The target is a STAS/SEC14 domain-containing protein from Gammaproteobacteria.

Target sequence: MEIHQISFAKISVLRKDLAEITVYNGADIDLNMVDEIHHYLSSIFSDSFSLLINKTNAYSTQLDALIQFGTLTAIDKIAIFAPNKLAKMSAEFSASIPSSTDLNIEVFTDRDEALAWLI

Starting nanobody, numbered sequentially along the chain: QVQLQESGGGLVQAGGSLRLSCAASAAISSFAILGWYRQAPGKERAAAAAAFSNGVIAAADSVKGRFTISRDNAKNTVYLQMNSLKPEDTAVYYCAAFRRRDDPGWYWGQGTQVTVSS

Here is the predicted structure of the unmutated complex.
């Protein structure tokens, strides 16, 4: 399992077409940060890929960054792992914006369920 | 080819209001995202407000409560109501639309200048 750390997140490559992203506590994700993640993932995946967003930490996302995620055509699926009710409520609100662009996003409170859905 | 045309820009005093319009050559119901972006002098273009096909509306923190995006599907027109304008709102405002299917991608207008004087 390959792990890549950047200033605001840890990226773990789980499969040839799947990465887990854990954003650090207190981050405010902007457009440049999304571009940084997208550039890295595009450098390691040759085709479309899926994401597991590990929402164990509290962070925020700016409007431009949410829109950018919703328009990335290389992303097949996004599962959000939100291990508690507060994280789940936050994740479902954020996911409502990207899902309007037909991006396939689901929120899970169990990491194994999220991983099974990403097959 | 989808075309977007902005109108309603101009010069306004701080505290004033403007309403921008964006006419589309295709049905606006076909777009996943309808938005207003702005580019201030020396800055990168940034989203000010967006409307999504599921009915969600969002605005950047800098304009929340002051700017409201709306649409009229029958007229194929998107609006930006800008209230309580500030000098820092001075920018070129662009109408933008994103379609995920049927000729996918971003479509942009040519922009309309908004200048807010103190």
């Amino acid at each position: 399992m390959e792990i890549h750390q950047i200033s605001f997140a840890k990226i773990s490559v789980l499969r040839k077409d799947l990465a887990e992203i854990t954003v650090y506590n207190g981050a405010d994700i902007d457009l440049n940060m999304v571009d940084e993640i997208h550039h890295y993932l595009s450098s390691i995946f040759s085709d479309s890929f899926s994401l597991l967003i590990n929402k164990t930490n509290a962070y925020s996302t700016q409007l431009d960054a949410l829109i950018q995620f919703g328009t990335l055509t290389a992303i097949d699926k996004i599962a959000i792992f939100a291990p508690n009710k507060l994280a789940k409520m936050s994740a479902e609100f954020s996911a409502s914006i990207p899902s309007s662009t037909d991006l396939n996003i689901e929120v899970f409170t169990d990491r194994d369920e999220a991983l099974a859905w990403l097959i | 080819q989808v075309q977007l045309q902005e109108s309603g820009g101009g010069l306004v005093q701080a505290g004033g209001s403007l309403r921008l319009s964006c006419a589309a050559s295709a049905a606006i119901s076909s777009f996943a995202i309808l938005g207003w972006y702005r580019q201030a002098p020396g800055k990168e273009r940034a989203a000010a407000a967006a409307a999504f096909s599921n009915g969600v509306i969002a605005a950047a923190d800098s304009v929340k409560g002051r700017f409201t995006i709306s649409r009229d599907n029958a007229k194929n027109t998107v609006y930006l109501q800008m209230n309580s304008l500030k000098p820092e709102d001075t920018a070129v405002y662009y109408c933008a639309a994103f379609r995920r299917r049927d000729d996918p991608g971003w479509y942009w207008g040519q922009g309309t200048q908004v200048t807010v004087s103190s």

All structures and binding changes described here are computed predictions, unconfirmed by measurement.

What happens if A becomes I at position 58 of the binder's CDR2, where the alanine rests against target L63? The modelled interface is about as good as before, so the starting design remains the parent. The isoleucine reaches target I67 and I97 as well as L63, but framework A47 loses its packing against L63. The gain and loss may cancel.

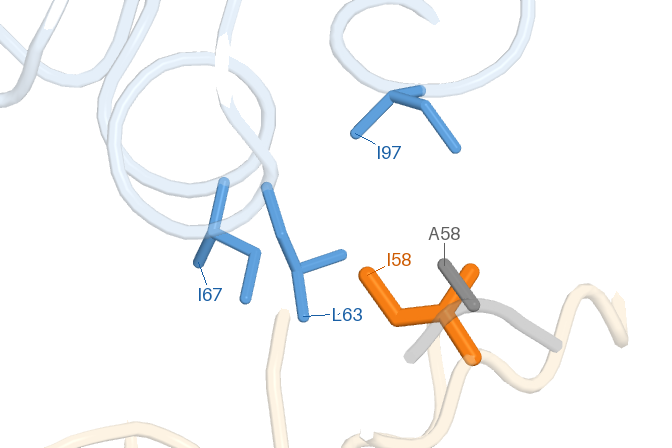
A to I at binder position 58 beside target L63, I67 and I97, with the old side chain gray, the new one orange and target residues blue. The close-ups each come from a single predicted structure, whose polar contacts are dashed; some don't hold up in repeat predictions, and the text doesn't count them.

How does the binder respond to F to G at position 52 in CDR2, together with D to T at position 102 in CDR3? Its F52 lies against target I67, I97 and S100, while its D102 has no lasting contact. This variant is predicted to bind better and becomes the parent. G52 only grazes I97, and T102 makes no stable contact. Binder I33 and A50 now reach target I67, and A58 reaches I97, although A32 and I33 leave target T101 and S53 loses a hydrogen bond. Removing the ring may let its neighbors settle onto the hydrophobic helix surfaces, but neither edit is tested alone.

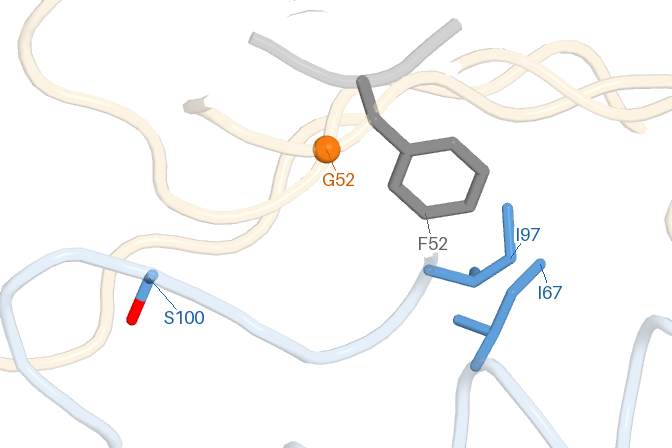
F to G at binder position 52, with target I67, I97 and S100.

What about three CDR2 edits: A to V at position 51, S to T at 53 and I to A at 57? A51 has no persistent contact, S53 leans on target S100, and I57 brushes target I97. The modelled interface improves, and all three are carried forward. V51 still lacks a steady partner, T53 skims target S99 and S100, and A57 skims F93 and I97. In CDR1, I33 gains contact with target G70. These modest changes do not clearly explain the result, though the loop may sit more comfortably.

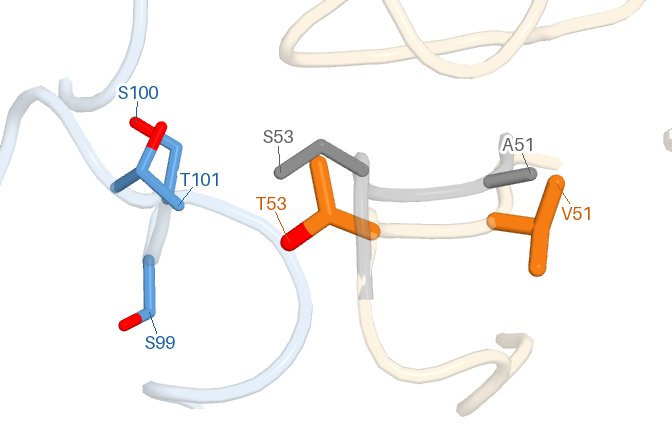
S to T at binder position 53 and A to V at 51, with target S99, S100 and T101.

Does it matter if N becomes A at position 54 and A becomes L at 57? Binder N54 has no regular partner, and A57 lightly touches target F93 and I97. The pair is strongly disfavored by the calculation, and the parent stays. No reliable bound arrangement emerges. Leucine may crowd the target, or asparagine may help shape CDR2.

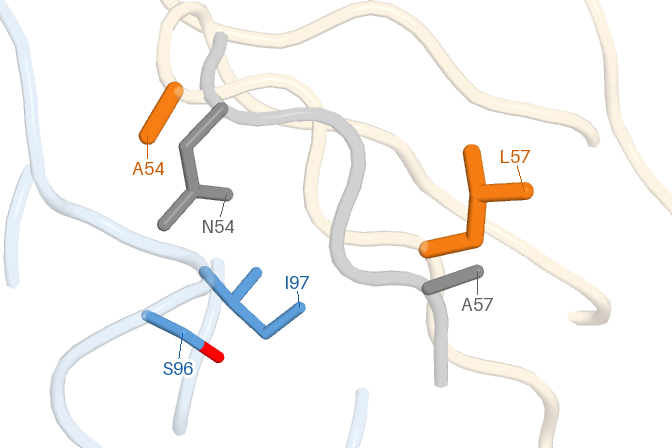
A to L at binder position 57 and N to A at 54, with target S96 and I97.

What does F to Y at position 98 do, given that this CDR3 ring sits against target T71? It is predicted to be harmless but no real help, so F98 is kept. Tyrosine preserves the T71 contact, while binder R100 loses its contact with target T73. The shared ring probably does the work, and the added hydroxyl finds no hydrogen-bond partner on the target.

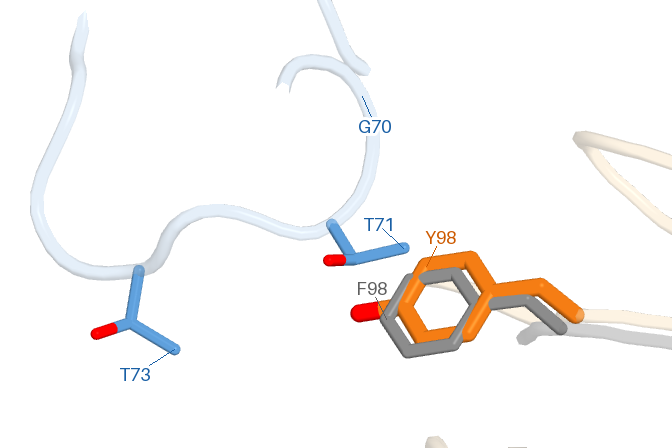
F to Y at binder position 98, with target G70, T71 and T73.

How does CDR2 fare with G to F at position 52, V to I at 56 and A to V at 58? G52 grazes target S96 and I97, V56 nestles against F93 and S96, and A58 meets I97. The modelled interface deteriorates sharply, and the edits are dropped. F52 contacts target I97, S100 and T101, and V58 contacts L63 and I97, but I56 only skims S96 and S100. Binder A32 gains target T101, while I33 loses G70, and R100 loses T73 and a hydrogen bond to the I75 backbone. Added bulk may win local contacts at the expense of the wider fit.

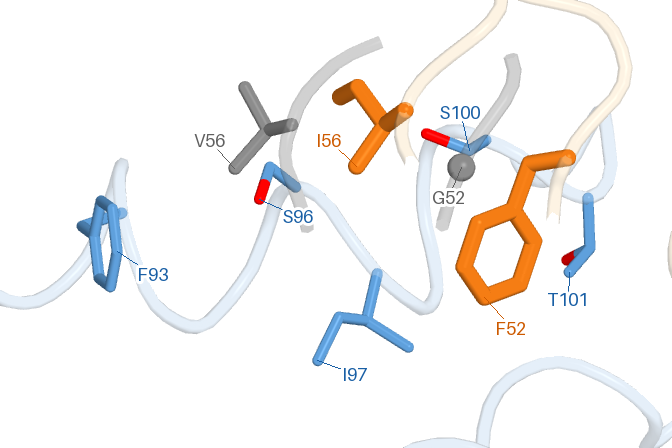
V to I at binder position 56 and G to F at 52, with target F93, S96, I97, S100 and T101.

What follows from A to M at position 57, A to F at 58 and R to H at 101? Both alanines touch target I97, A57 only faintly, while binder R101 in CDR3 forms a salt bridge with target D102. The variant is predicted to bind far worse and is set aside. Its position on the target is uncertain. Histidine is shorter than arginine and mostly uncharged, so it would struggle to keep the salt bridge, and the larger CDR2 residues may not fit.

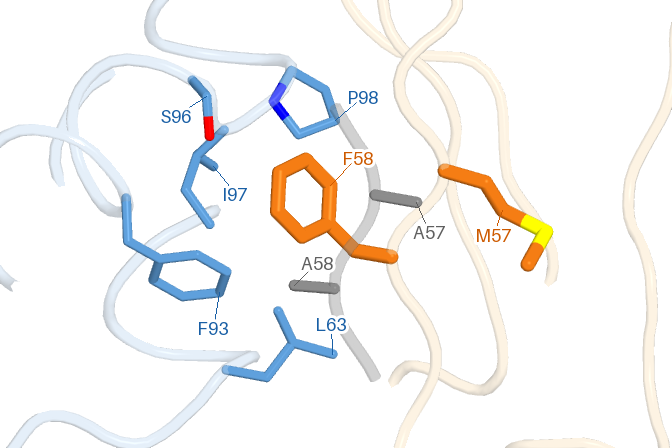
A to F at binder position 58 and A to M at 57, with target L63, F93, S96, I97 and P98.

Suppose G to F at position 52 and A to V at 58 come with T to S at 53 instead: what then? In the parent, G52 and A58 lie by target I97, and T53 brushes target S99 and S100. The calculation disfavors this heavily, leaving the parent unchanged. F52 and V58 make the same contacts as in the earlier combination, and S53 just reaches S100. Binder I33 and A50 both lose target I67, and I33 also loses G70. Since V56 is intact here, suspicion falls on the two shared edits, which may hold the binder away from I67.

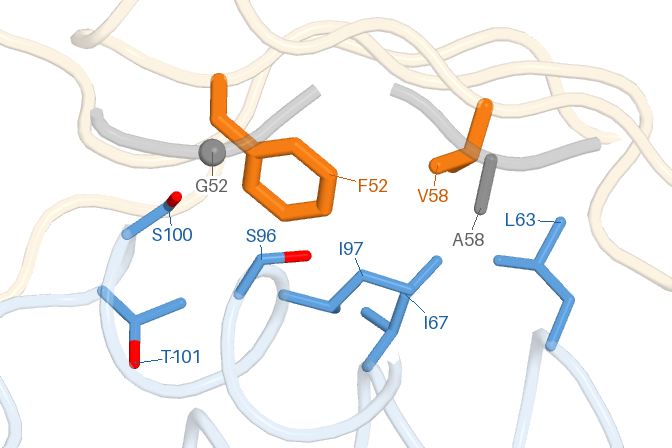
G to F at binder position 52 and A to V at 58, with target L63, I67, S96, I97, S100 and T101.

What is the effect of I to W at position 33 with A to Y at 58? Binder I33 rests on target I67 and G70, and A58 on I97. The edits are predicted to impair binding severely and are not kept. The model finds no dependable placement. Either ring could be too large for these closely fitted sites.

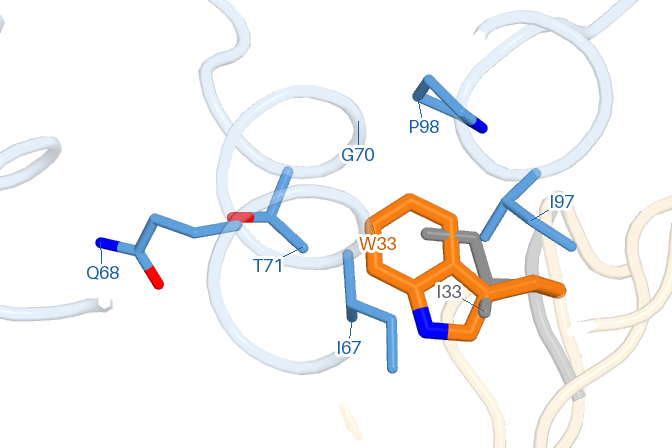
I to W at binder position 33, overlaid on the parent's pose, with target I67, Q68, G70, T71, I97 and P98.

And what of G to R at position 52, A to F at 57 and A to L at 59? The old residues make only glancing contact: G52 with target S96 and I97, A57 with F93 and I97, and A59 with L63. The combination is predicted to be very harmful, so the parent stands. No convincing complex is found. A light contact need not mean spare room, and arginine would also bring a charge close to hydrophobic I97.

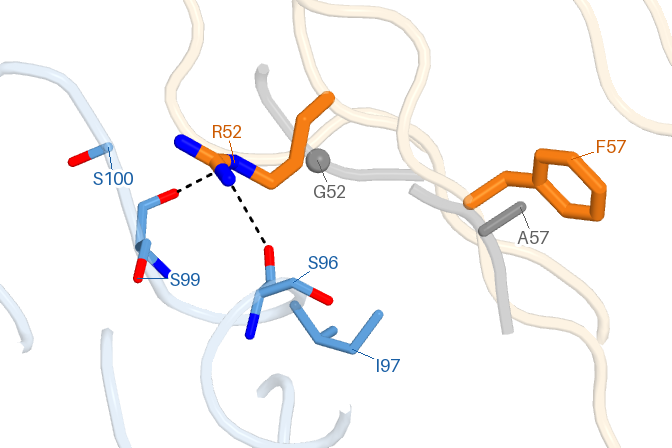
G to R at binder position 52 and A to F at 57, with target S96, I97, S99 and S100.

What comes of G to Y at position 105, a CDR3 residue with no steady hold on the target? This edit is predicted to improve binding, and the variant becomes the parent. Y105 has no lasting target contact either. However, binder A32 and I33 regain target T101, and N54 hydrogen-bonds to target S100, while I33 leaves I67 and G70 and V56 leaves F93. The effect seems indirect: replacing flexible glycine may restrict CDR3 and adjust how the whole binder sits.

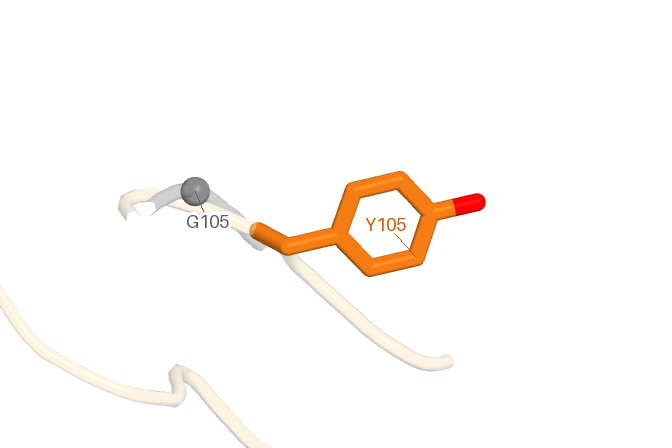
G to Y at binder position 105, with no target residue near enough to draw.

How do V to Y at position 51, T to A at 53 and R to S at 101 play out? V51 now brushes target I97, and T53 makes a backbone hydrogen bond with target S100. Binder R101 lies against target G70, T71, T101 and L103 and hydrogen-bonds to the backbone of L72 and I75. The modelled interface deteriorates greatly, and the parent is retained. The binder cannot be placed with confidence. Serine is far too short to replace arginine's network, a plausible cause, though the CDR2 edits may contribute.

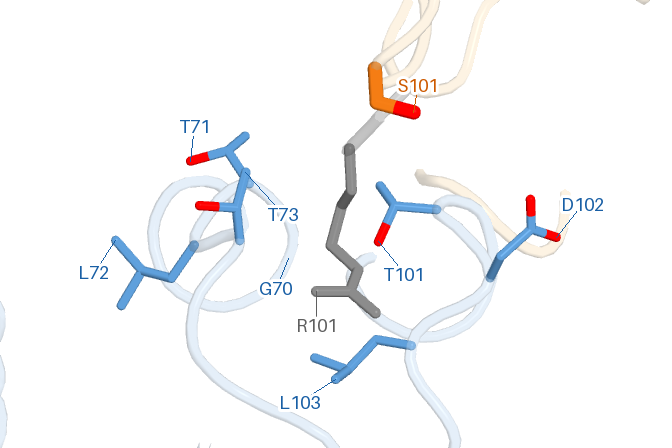
R to S at binder position 101, overlaid on the parent's pose, with target G70, T71, L72, T73, T101, D102 and L103.

What happens with V to T at position 56, where the valine sits against target S96? The variant is predicted to bind much worse and is discarded. T56 merely grazes S96 and I97, and the binder shifts. Its A32 and I33 lose target T101, and N54 loses the bond to S100. Threonine is nearly the same shape as valine but swaps a methyl for a hydroxyl, so this site appears to need a nonpolar surface.

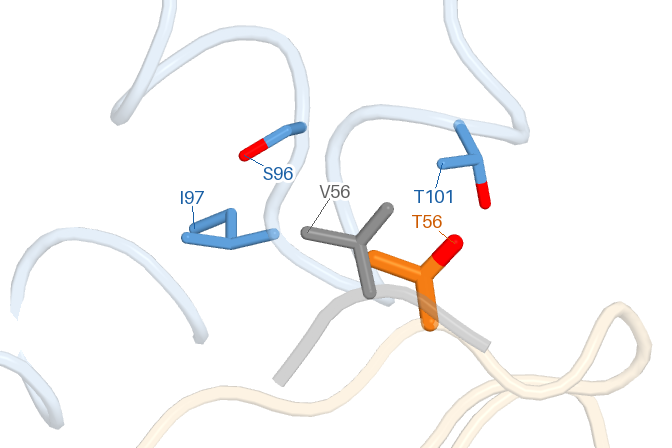
V to T at binder position 56, with target S96, I97 and T101.

What if A becomes L at position 32, G becomes N at 52 and R becomes P at 101? Binder A32 touches target T101, G52 skims I97 and S100, and R101 holds the backbone of L72 and I75. These edits are strongly disfavored by the calculation and are left behind. No trustworthy docking results. Proline cannot donate arginine's hydrogen bonds and may bend CDR3, while the other edits add bulk.

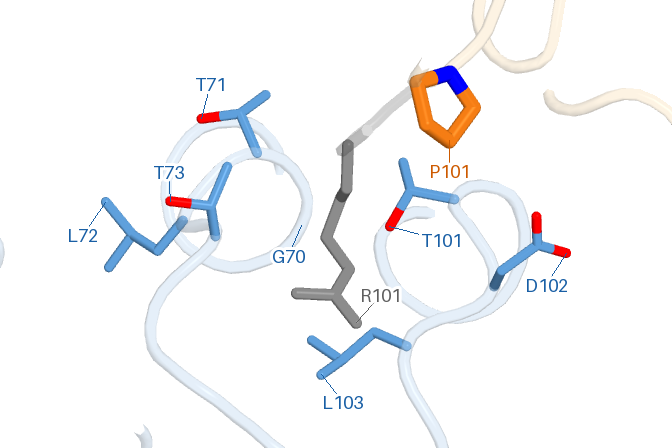
R to P at binder position 101, overlaid on the parent's pose, with target G70, T71, L72, T73, T101, D102 and L103.

How does A to Y at position 50 work out, where the CDR2 alanine meets target L63 and I67? It is predicted to be highly harmful, and A50 stays. The model no longer settles on a bound position. With only one edit, the likely explanation is that a methyl fits against this helix and a tyrosine ring does not.

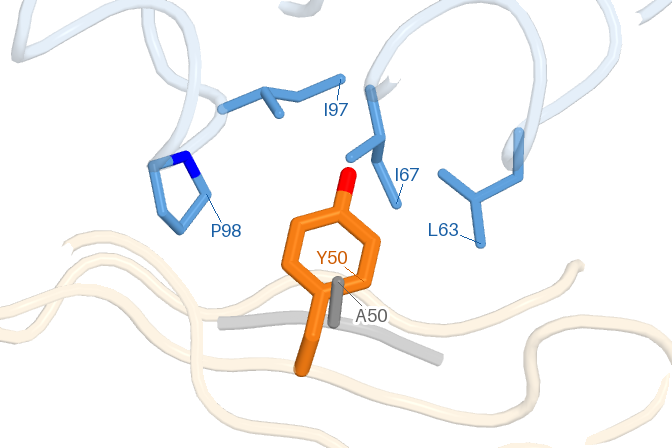
A to Y at binder position 50, with target L63, I67, I97 and P98.

What results from A to V at position 32, G to L at 52 and R to K at 101? As before, A32 contacts target T101, G52 lies near I97 and S100, and R101 bonds to the L72 and I75 backbone. The variant is predicted to bind far worse, and the parent is kept. V32 retains T101, and L52 presses on I97 and S100. K101 touches target T73 and keeps the I75 bond but loses the rest of arginine's network. Binder A50 loses I67, A58 loses I97, and N54 loses its bond to S100. Leucine may wedge CDR2 away, and lysine's charge may not substitute for arginine's broad, flat hydrogen-bonding group.

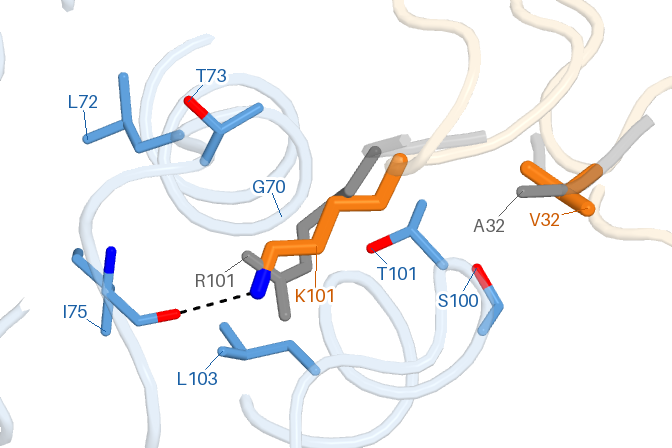
R to K at binder position 101 and A to V at 32, with target G70, L72, T73, I75, S100, T101 and L103.

The best design overall carries V51, G52, T53, A57, T102 and Y105. It is predicted to bind far better than the start, with a confidently modelled interface.

Final sequence: QVQLQESGGGLVQAGGSLRLSCAASAAISSFAILGWYRQAPGKERAAAAAVGTNGVAAAADSVKGRFTISRDNAKNTVYLQMNSLKPEDTAVYYCAAFRRRTDPYWYWGQGTQVTVSS

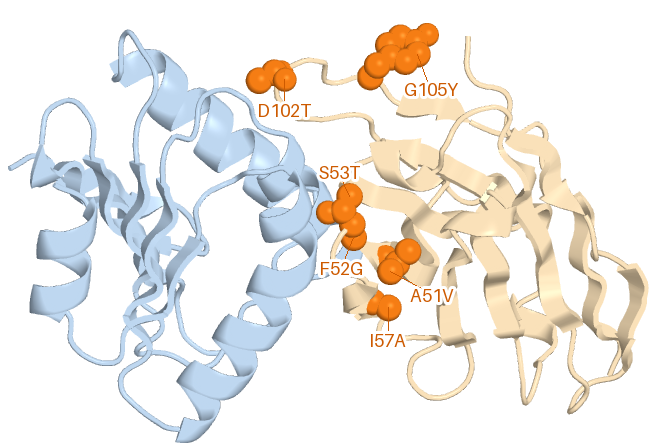
The final complex, with the target pale blue, the binder pale orange and side chains that differ from the start as orange spheres.

The predictions favor a binder that fits closely against the target's hydrophobic L63, I67 and I97. Small side chains suit this surface: A47, A50 and A58 make the contacts, with G52 and A57 alongside. Nonpolar V56 covers target S96, binder T53 and N54 hydrogen-bond to target S100, and A32 and I33 meet target T101.

In CDR3, the favored design sets the rings of F98 and W106 against target T71, with W106 also reaching I67 and P104 touching T73. Binder R101 supplies a long side chain that bonds to the backbone of target L72 and I75. Tyrosine is favored over glycine at binder position 105, apparently for an indirect reason.

The clearest things to avoid, according to the calculations, are a bulky ring at binder position 50 and polar threonine at 56. Enlarging 52 or 57, placing an aromatic residue at 58 and replacing R101 are also consistently disfavored, though only ever in combination with other edits.